Side-chain recognition between a minibinder and a GCN5-related N-acetyltransferase

Target, a GCN5-related N-acetyltransferase from Bacteroidota: MNITIRKGVEADYPAIIELIHQFALYQKTPQSVTNSAEQMKADNNLFQCFVAVDDSNRIIGYAAWFFAYFSWTGKALYLDDLYVVESARGKSIGTRLLQTVIDHARGTNCVKVRWQVSNWNKPAIAFYRKMGALIDDVEMNCHFELRH

Starting minibinder, 78 residues: SDRIPLDRGDMLKFAIYVLAEVASSEEGRELLAELRAIHATGEAPSAERLERLIDRVAEVRERDIAANEARRRGRSRQ

Here is the predicted structure of the unmutated complex.
Amino acid sequence: MNITIRKGVEADYPAIIELIHQFALYQKTPQSVTNSAEQMKADNNLFQCFVAVDDSNRIIGYAAWFFAYFSWTGKALYLDDLYVVESARGKSIGTRLLQTVIDHARGTNCVKVRWQVSNWNKPAIAFYRKMGALIDDVEMNCHFELRH
Amino acid sequence: SDRIPLDRGDMLKFAIYVLAEVASSEEGRELLAELRAIHATGEAPSAERLERLIDRVAEVRERDIAANEARRRGRSRQ
């Protein structure tokens, strides 16, 4: 199986939203997905992604990201989501997507790539630290729902 | 739930990526070659073997970064 990593485009959004739903089911939080392909299209100046595509032109993984500007440190790439379908795991596709994100951040003059990890996931935290990432466990995320 | 799930094969490949960026010592180049050989088999290493490899990568990477920095400072003084 030959896998291609490329920038995702609007035509990919229906397939990407299907994978987002798969990921939410895998994480046992399907009710957390409130986005849609239509909404992603309307917000395409904000939503960015890379996709992994197989020999049959099917999207089998994605990395969702956006540029952010942090007033103290400057331009960053925020990696929001990374997922590979179960049937394609064990082929290092996840890291190929991650490498593409990191390389893109370098090529666009970001000072860092940021992401989150759950505080209960000690193996992932240990791995990220060993790979040179800094884990900030002091500041908490605040959410304020905005209703329509 | 975590938004960036990496399996053992992913972790091996990422370790190769971060080590390759800095490897300059004989130990660093040897470790990189070992990781690449394991990756070329197409099978992820056992969890125990991977943990030992990741620990070695972390240690060697830190030392090679420091050595690279020292060499850069020495060159800029000349």
């Amino acid at each position: 199986m030959n896998i291609t990593i490329r920038k995702g485009v609007e035509a990919d959004y229906p397939a990407i939203i299907e994978l987002i739903h798969q990921f939410a089911l895998y994480q046992k939080t399907p009710q957390s997905v409130t986005n849609s392909a239509e909404q992603m299209k309307a917000d395409n100046n904000l939503f960015q992604c890379f996709v992994a595509v197989d020999d049959s032109n099917r999207i089998i993984g994605y990395a969702a990201w956006f540029f952010a500007y942090f007033s103290w440190t400057g331009k960053a790439l925020y990696l929001d989501d990374l997922y590979v379908v179960e049937s394609a795991r064990g082929k290092s596709i996840g890291t190929r997507l991650l490498q593409t994100v990191i390389d893109h951040a370098r090529g666009t003059n970001c000072v860092k790539v940021r992401w989150q990890v759950s505080n209960w996931n000690k193996p992932a935290i240990a791995f990220y630290r060993k790979m040179g990432a800094l884990i900030d466990d002091v500041e908490m995320n605040c959410h304020f729902e905005l209703r329509h | 739930s975590d938004r960036i799930p990496l399996d053992r094969g992913d972790m091996l490949k990422f370790a190769i990526y971060v080590l390759a960026e800095v490897a300059s010592s004989e130990e660093g180049r040897e470790l990189l070659a070992e990781l690449r050989a394991i990756h070329a088999t197409g099978e992820a290493p056992s969890a125990e073997r991977l943990e030992r490899l990741i620990d070695r990568v972390a240690e060697v990477r830190e030392r090679d970064i420091a050595a690279n920095e020292a060499r850069r400072r020495g060159r800029s003084r000349q």

The binder's N-terminal loop runs along the target's Leu79–Leu82 strand, near Phe23, Trp115 and Ser118. Its first helix extends from the target's Gly90–Ser92 loop across a nonpolar surface formed by Leu98, Ile102, Phe127 and Met131. Its third helix covers target Lys130 and Met131.

All structures and binding outcomes here are computed predictions, not measurements. Each candidate is made from, and compared with, the best design so far, called the template.

1. Asp2Gln receives a neutral verdict on predicted binding, and the starting design remains the template. In the N-terminal loop, the aspartate hydrogen-bonds to target Ser118 and Asn121. Glutamine keeps only the backbone bond to target Gln27, while binder Leu6 gains contact with target Gly94. The aspartate's bonds appear dispensable, or their loss is offset.

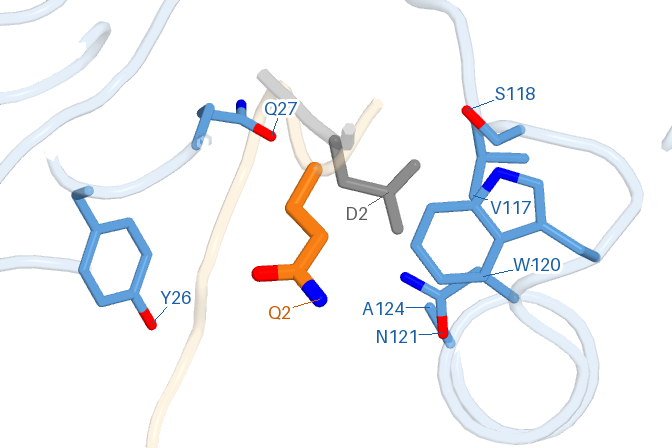
Asp2Gln near target Gln27, Ser118 and Asn121, with the old side chain gray, the new one orange and target residues blue. Each close-up shows one of several predicted models, with close polar atoms joined by dashes; the text goes by what most predictions agree on, which may be fewer bonds.

2. With Pro5Val, predicted binding improves, and this candidate becomes the template. Both loop residues rest against target Phe23, but valine adds a backbone hydrogen bond to the backbone of target Leu82. Proline lacks an amide hydrogen, so supplying one plausibly lets the loop pair better with the strand. Binder Leu6 also meets target Gly94, although binder Ser1, Ile4 and Gly9 lose backbone hydrogen bonds.

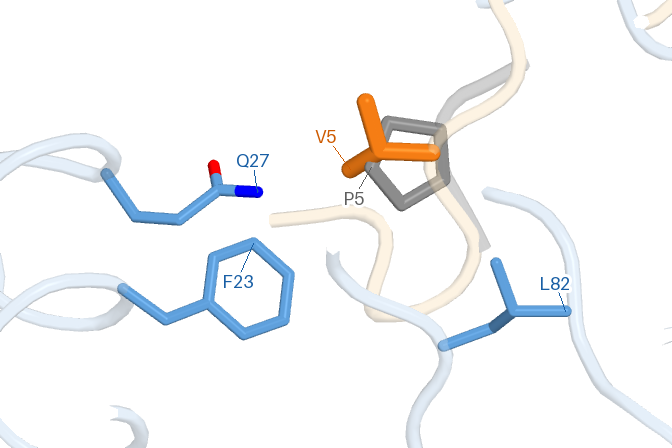
Pro5Val beside target Phe23, Gln27 and Leu82.

3. Arg3Val is modelled as affinity-lowering and is set aside. The loop arginine forms salt bridges with target Asp80 and Asp81 and a backbone hydrogen bond with Leu82. Valine gives these up and only grazes the target. A short nonpolar side chain seems a poor match for this acidic stretch.

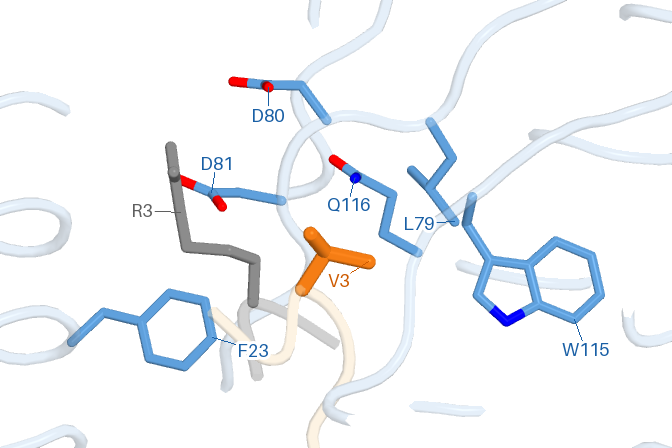
Arg3Val among target Phe23, Asp80, Asp81 and Gln116.

4. Asp7Gln is expected to bind far more loosely than the template and is dropped. The aspartate, just ahead of the first helix, hydrogen-bonds to the backbone of target Gly90, whereas glutamine lies against Arg89. Binder Lys13, Phe14 and Tyr17 also lose interactions, suggesting that the short carboxylate helps position the helix that follows.

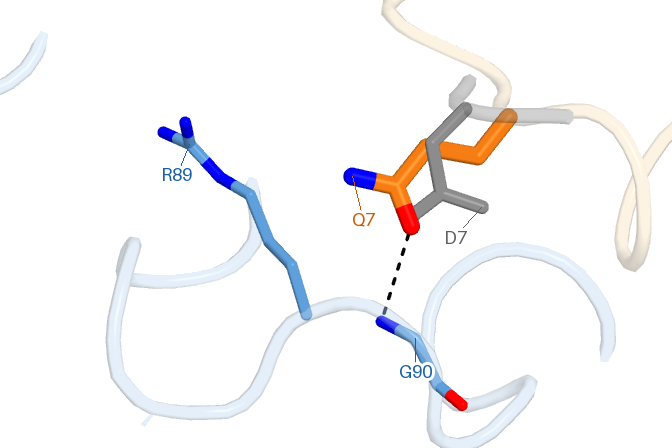
Arg89 and Gly90 of the target beside Asp7Gln.

5. For Arg61Ile, the computed verdict is a loss, so arginine stays. This third-helix residue only brushes target Met131 and Gly132, and isoleucine makes similarly faint contact with Lys130. These contacts do not explain the result.

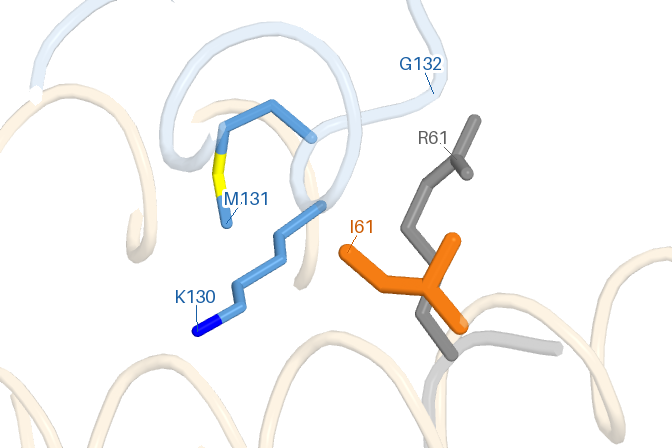
Arg61Ile near target Lys130, Met131 and Gly132.

6. With Gly9Met, modelled binding improves, and the edit joins Pro5Val in the template. At the start of the first helix, glycine scarcely reaches target Ser92. Methionine lies against target Gly90 and restores the backbone hydrogen bond to Ser92 that was lost with Pro5Val. The added contact may account for the gain, perhaps helped by methionine's greater preference for helices.

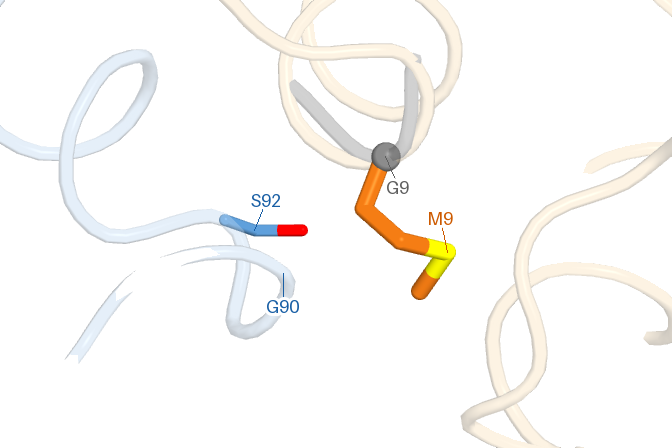
Gly9Met beside target Gly90 and Ser92.

7. Glu21Tyr is predicted to be affinity-preserving, and the template is unchanged. The first-helix glutamate forms a salt bridge with target Arg106, while tyrosine leans against the same residue. Aromatic rings can associate favorably with arginine, so one interaction may replace the other.

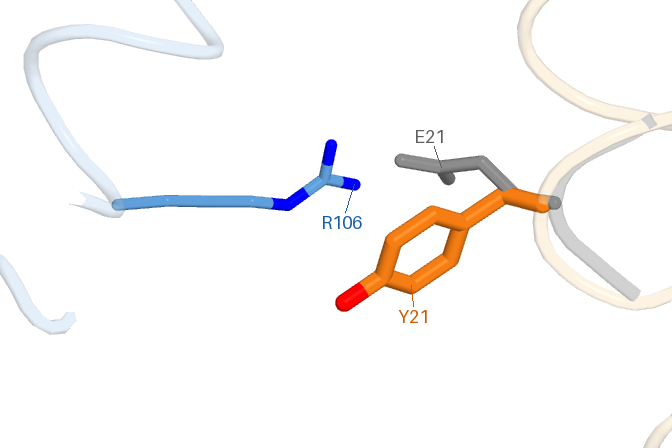
Glu21Tyr next to target Arg106.

8. Val57Met is expected to bind about as tightly as the template and is not adopted. Either side chain reaches from the third helix to target Met131. The longer one finds no new partner, and binder Phe14 loses contact with target Thr95. Extra length seems tolerated without being useful.

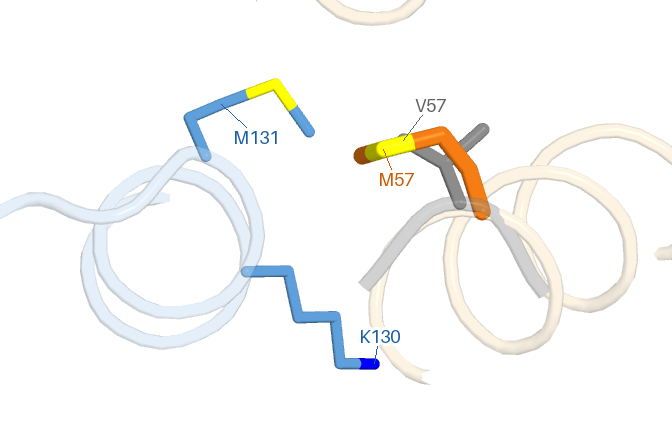
Val57Met near target Lys130 and Met131.

9. The predicted verdict on Asp10Leu is a large loss, and the edit is rejected. This first-helix aspartate hydrogen-bonds to the backbone of target Gly94 and Thr95, at the start of a helix, where free amide groups suit a carboxylate. Leucine instead touches target Leu82, Thr95 and Leu98. Binder Leu6 changes partners, and binder Asp7 loses its bond to target Gly90. The new nonpolar contacts apparently cannot replace the polar anchor.

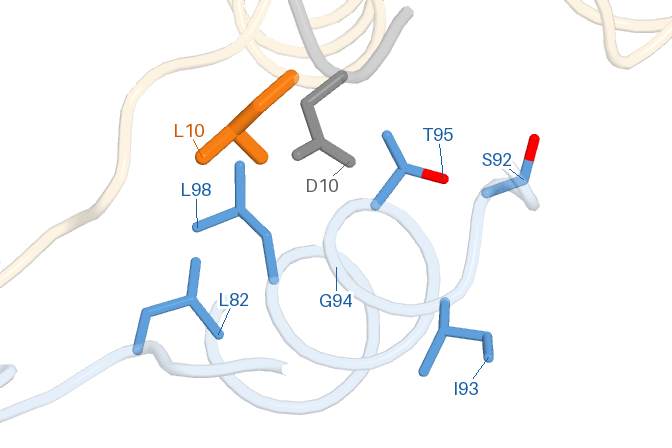
Asp10Leu among target Leu82, Ser92, Gly94, Thr95 and Leu98.

10. With Ile4Val, computed binding is essentially unchanged, and the template keeps isoleucine. The smaller loop residue loses contact with target Asp81 but still sits among Leu79, Leu82 and Trp115. Those hydrophobic partners are probably the ones that matter.

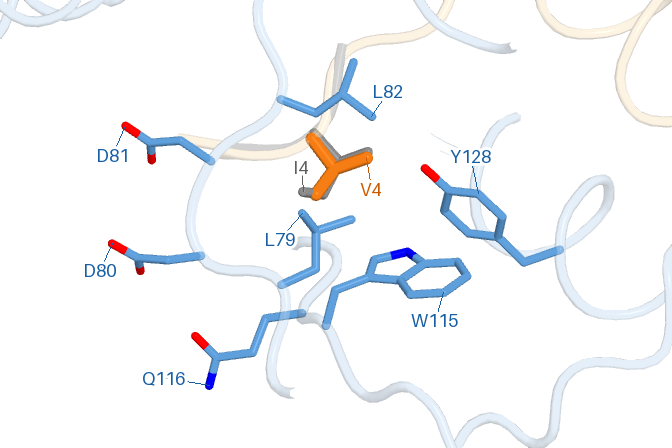
Ile4Val among target Leu79, Asp81, Leu82 and Trp115.

11. Tyr17Trp is modelled as affinity-preserving and is not carried forward. Both rings project from the first helix onto target Gln99 and Ile102, but only tyrosine hydrogen-bonds to Asp103 and Arg106. Either those bonds contribute little or the larger ring compensates for them.

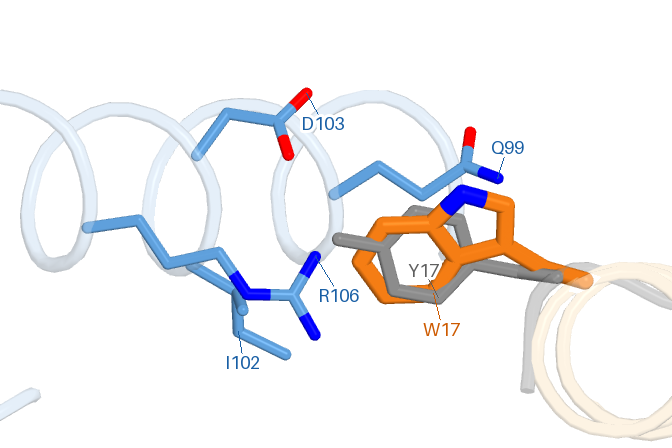
Tyr17Trp beside target Gln99, Ile102, Asp103 and Arg106.

12. Met11Gln is nearly indistinguishable from the template in predicted binding, so methionine stays. Both side chains extend from the first helix to target Phe127. Their similar length and flexibility may matter more here than their different polarity.

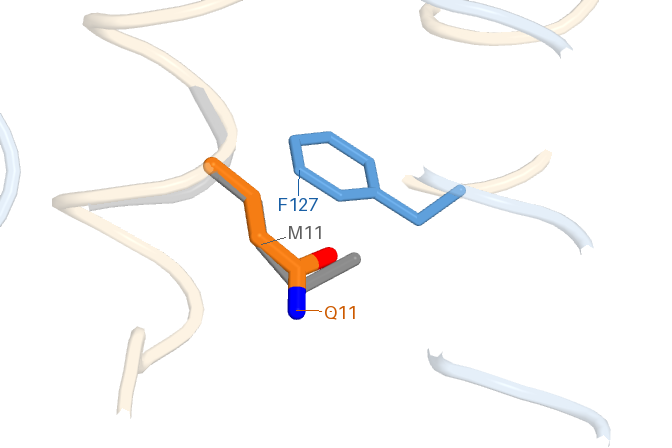
Met11Gln next to target Phe127.

13. Arg3Lys draws a neutral computed verdict, leaving arginine in place. Lysine keeps the loop's salt bridges to target Asp80 and Asp81 and its backbone bond to Leu82. Set against the loss with valine, this suggests a need for positive charge on a long side chain, which either basic residue supplies.

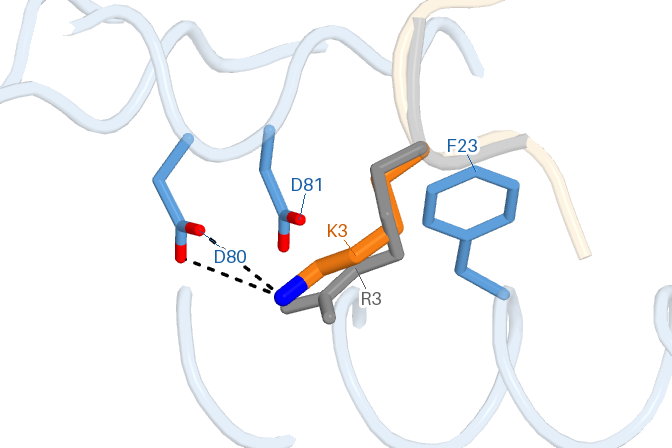
Arg3Lys near target Phe23, Asp80 and Asp81.

14. With Phe14Trp, predicted binding holds about level, and phenylalanine is retained. Both first-helix rings contact target Leu98, Phe127 and Met131, but tryptophan exchanges Thr95 and Ile102 for Trp115 and Tyr128. Binder Lys13, Tyr17 and Val57 lose interactions, so adjustments nearby may cancel any benefit of the larger ring.

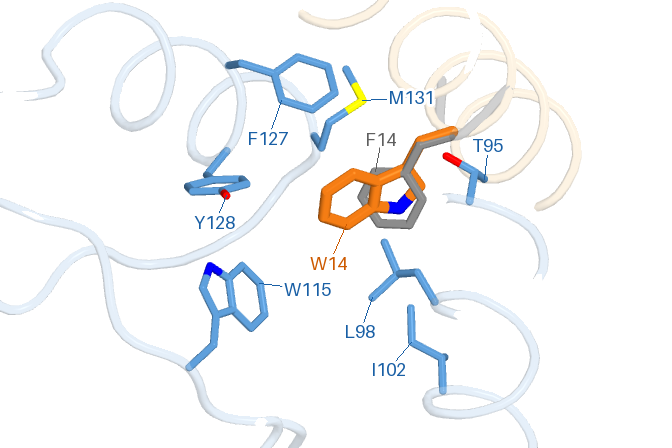
Phe14Trp among target Leu98, Trp115, Phe127, Tyr128 and Met131.

15. Asp2Leu is computed to be affinity-lowering and is discarded. Leucine keeps the loop's backbone bond to target Gln27 and meets Trp120, but lacks the aspartate's bonds to Ser118 and Asn121. Glutamine also lacks them and carries no predicted penalty, so their loss alone is an unlikely cause. Leucine's nonpolar character may instead unsettle the loop, where binder Ser1, Arg3 and Ile4 all lose contacts.

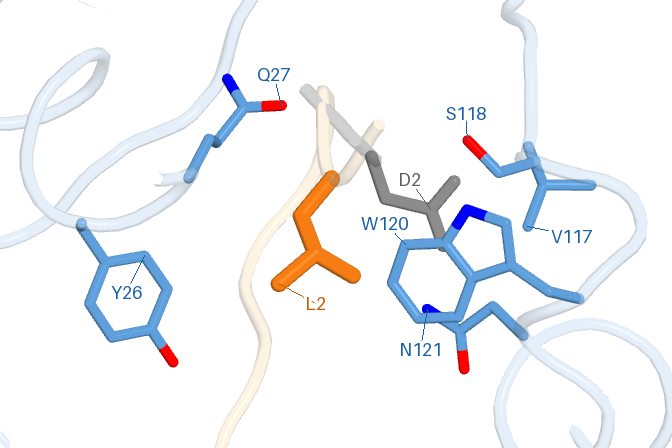
Asp2Leu near target Gln27, Ser118, Trp120 and Asn121.

16. Ala15Gln is expected to bind much more weakly than the template and is not kept. The first-helix alanine fits against target Met131, whereas glutamine only skims Phe127. Binder Lys13 loses contact with target Arg96, and binder Tyr17 with target Ile102 and Asp103. The larger polar side chain probably disturbs how the helix seats.

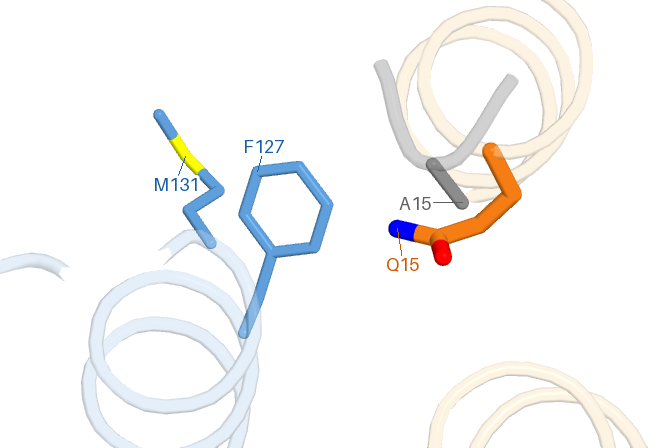
Ala15Gln beside target Phe127 and Met131.

The best design is Pro5Val+Gly9Met, predicted to bind far better than the starting minibinder: SDRIVLDRMDMLKFAIYVLAEVASSEEGRELLAELRAIHATGEAPSAERLERLIDRVAEVRERDIAANEARRRGRSRQ

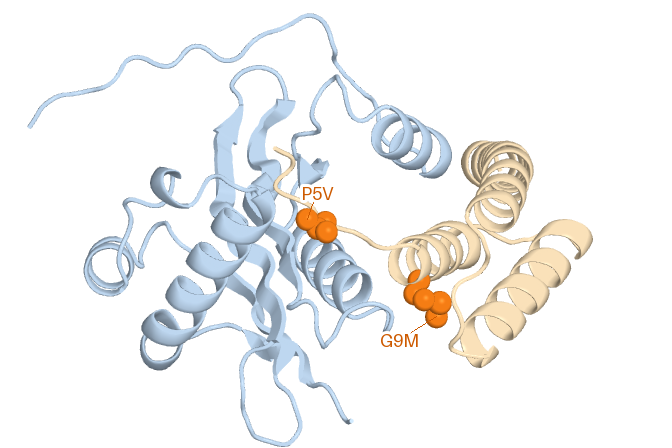
The final complex, with the target pale blue, the binder pale orange and the side chains of Pro5Val+Gly9Met as orange spheres.

For this target, the predictions favor a binder anchored through its N-terminal loop and the start of its first helix. They favor arginine or lysine at position 3 for target Asp80 and Asp81, and a residue with a free backbone amide, such as valine, at position 5 for target Leu82. Aspartates at 7 and 10 suit the target backbone at Gly90, Gly94 and Thr95, and methionine is preferred to glycine at 9.

The nonpolar contacts are served by a branched aliphatic residue at binder position 4, aromatic rings at 14 and 17, and a small side chain at 15 against target Met131. Larger rings bring no predicted gain, and positions 11, 21 and 57 tolerate the alternatives tried. The predictions argue against leucine at 2 or 10, valine at 3, glutamine at 7 or 15 and, for reasons the contacts leave open, isoleucine at 61.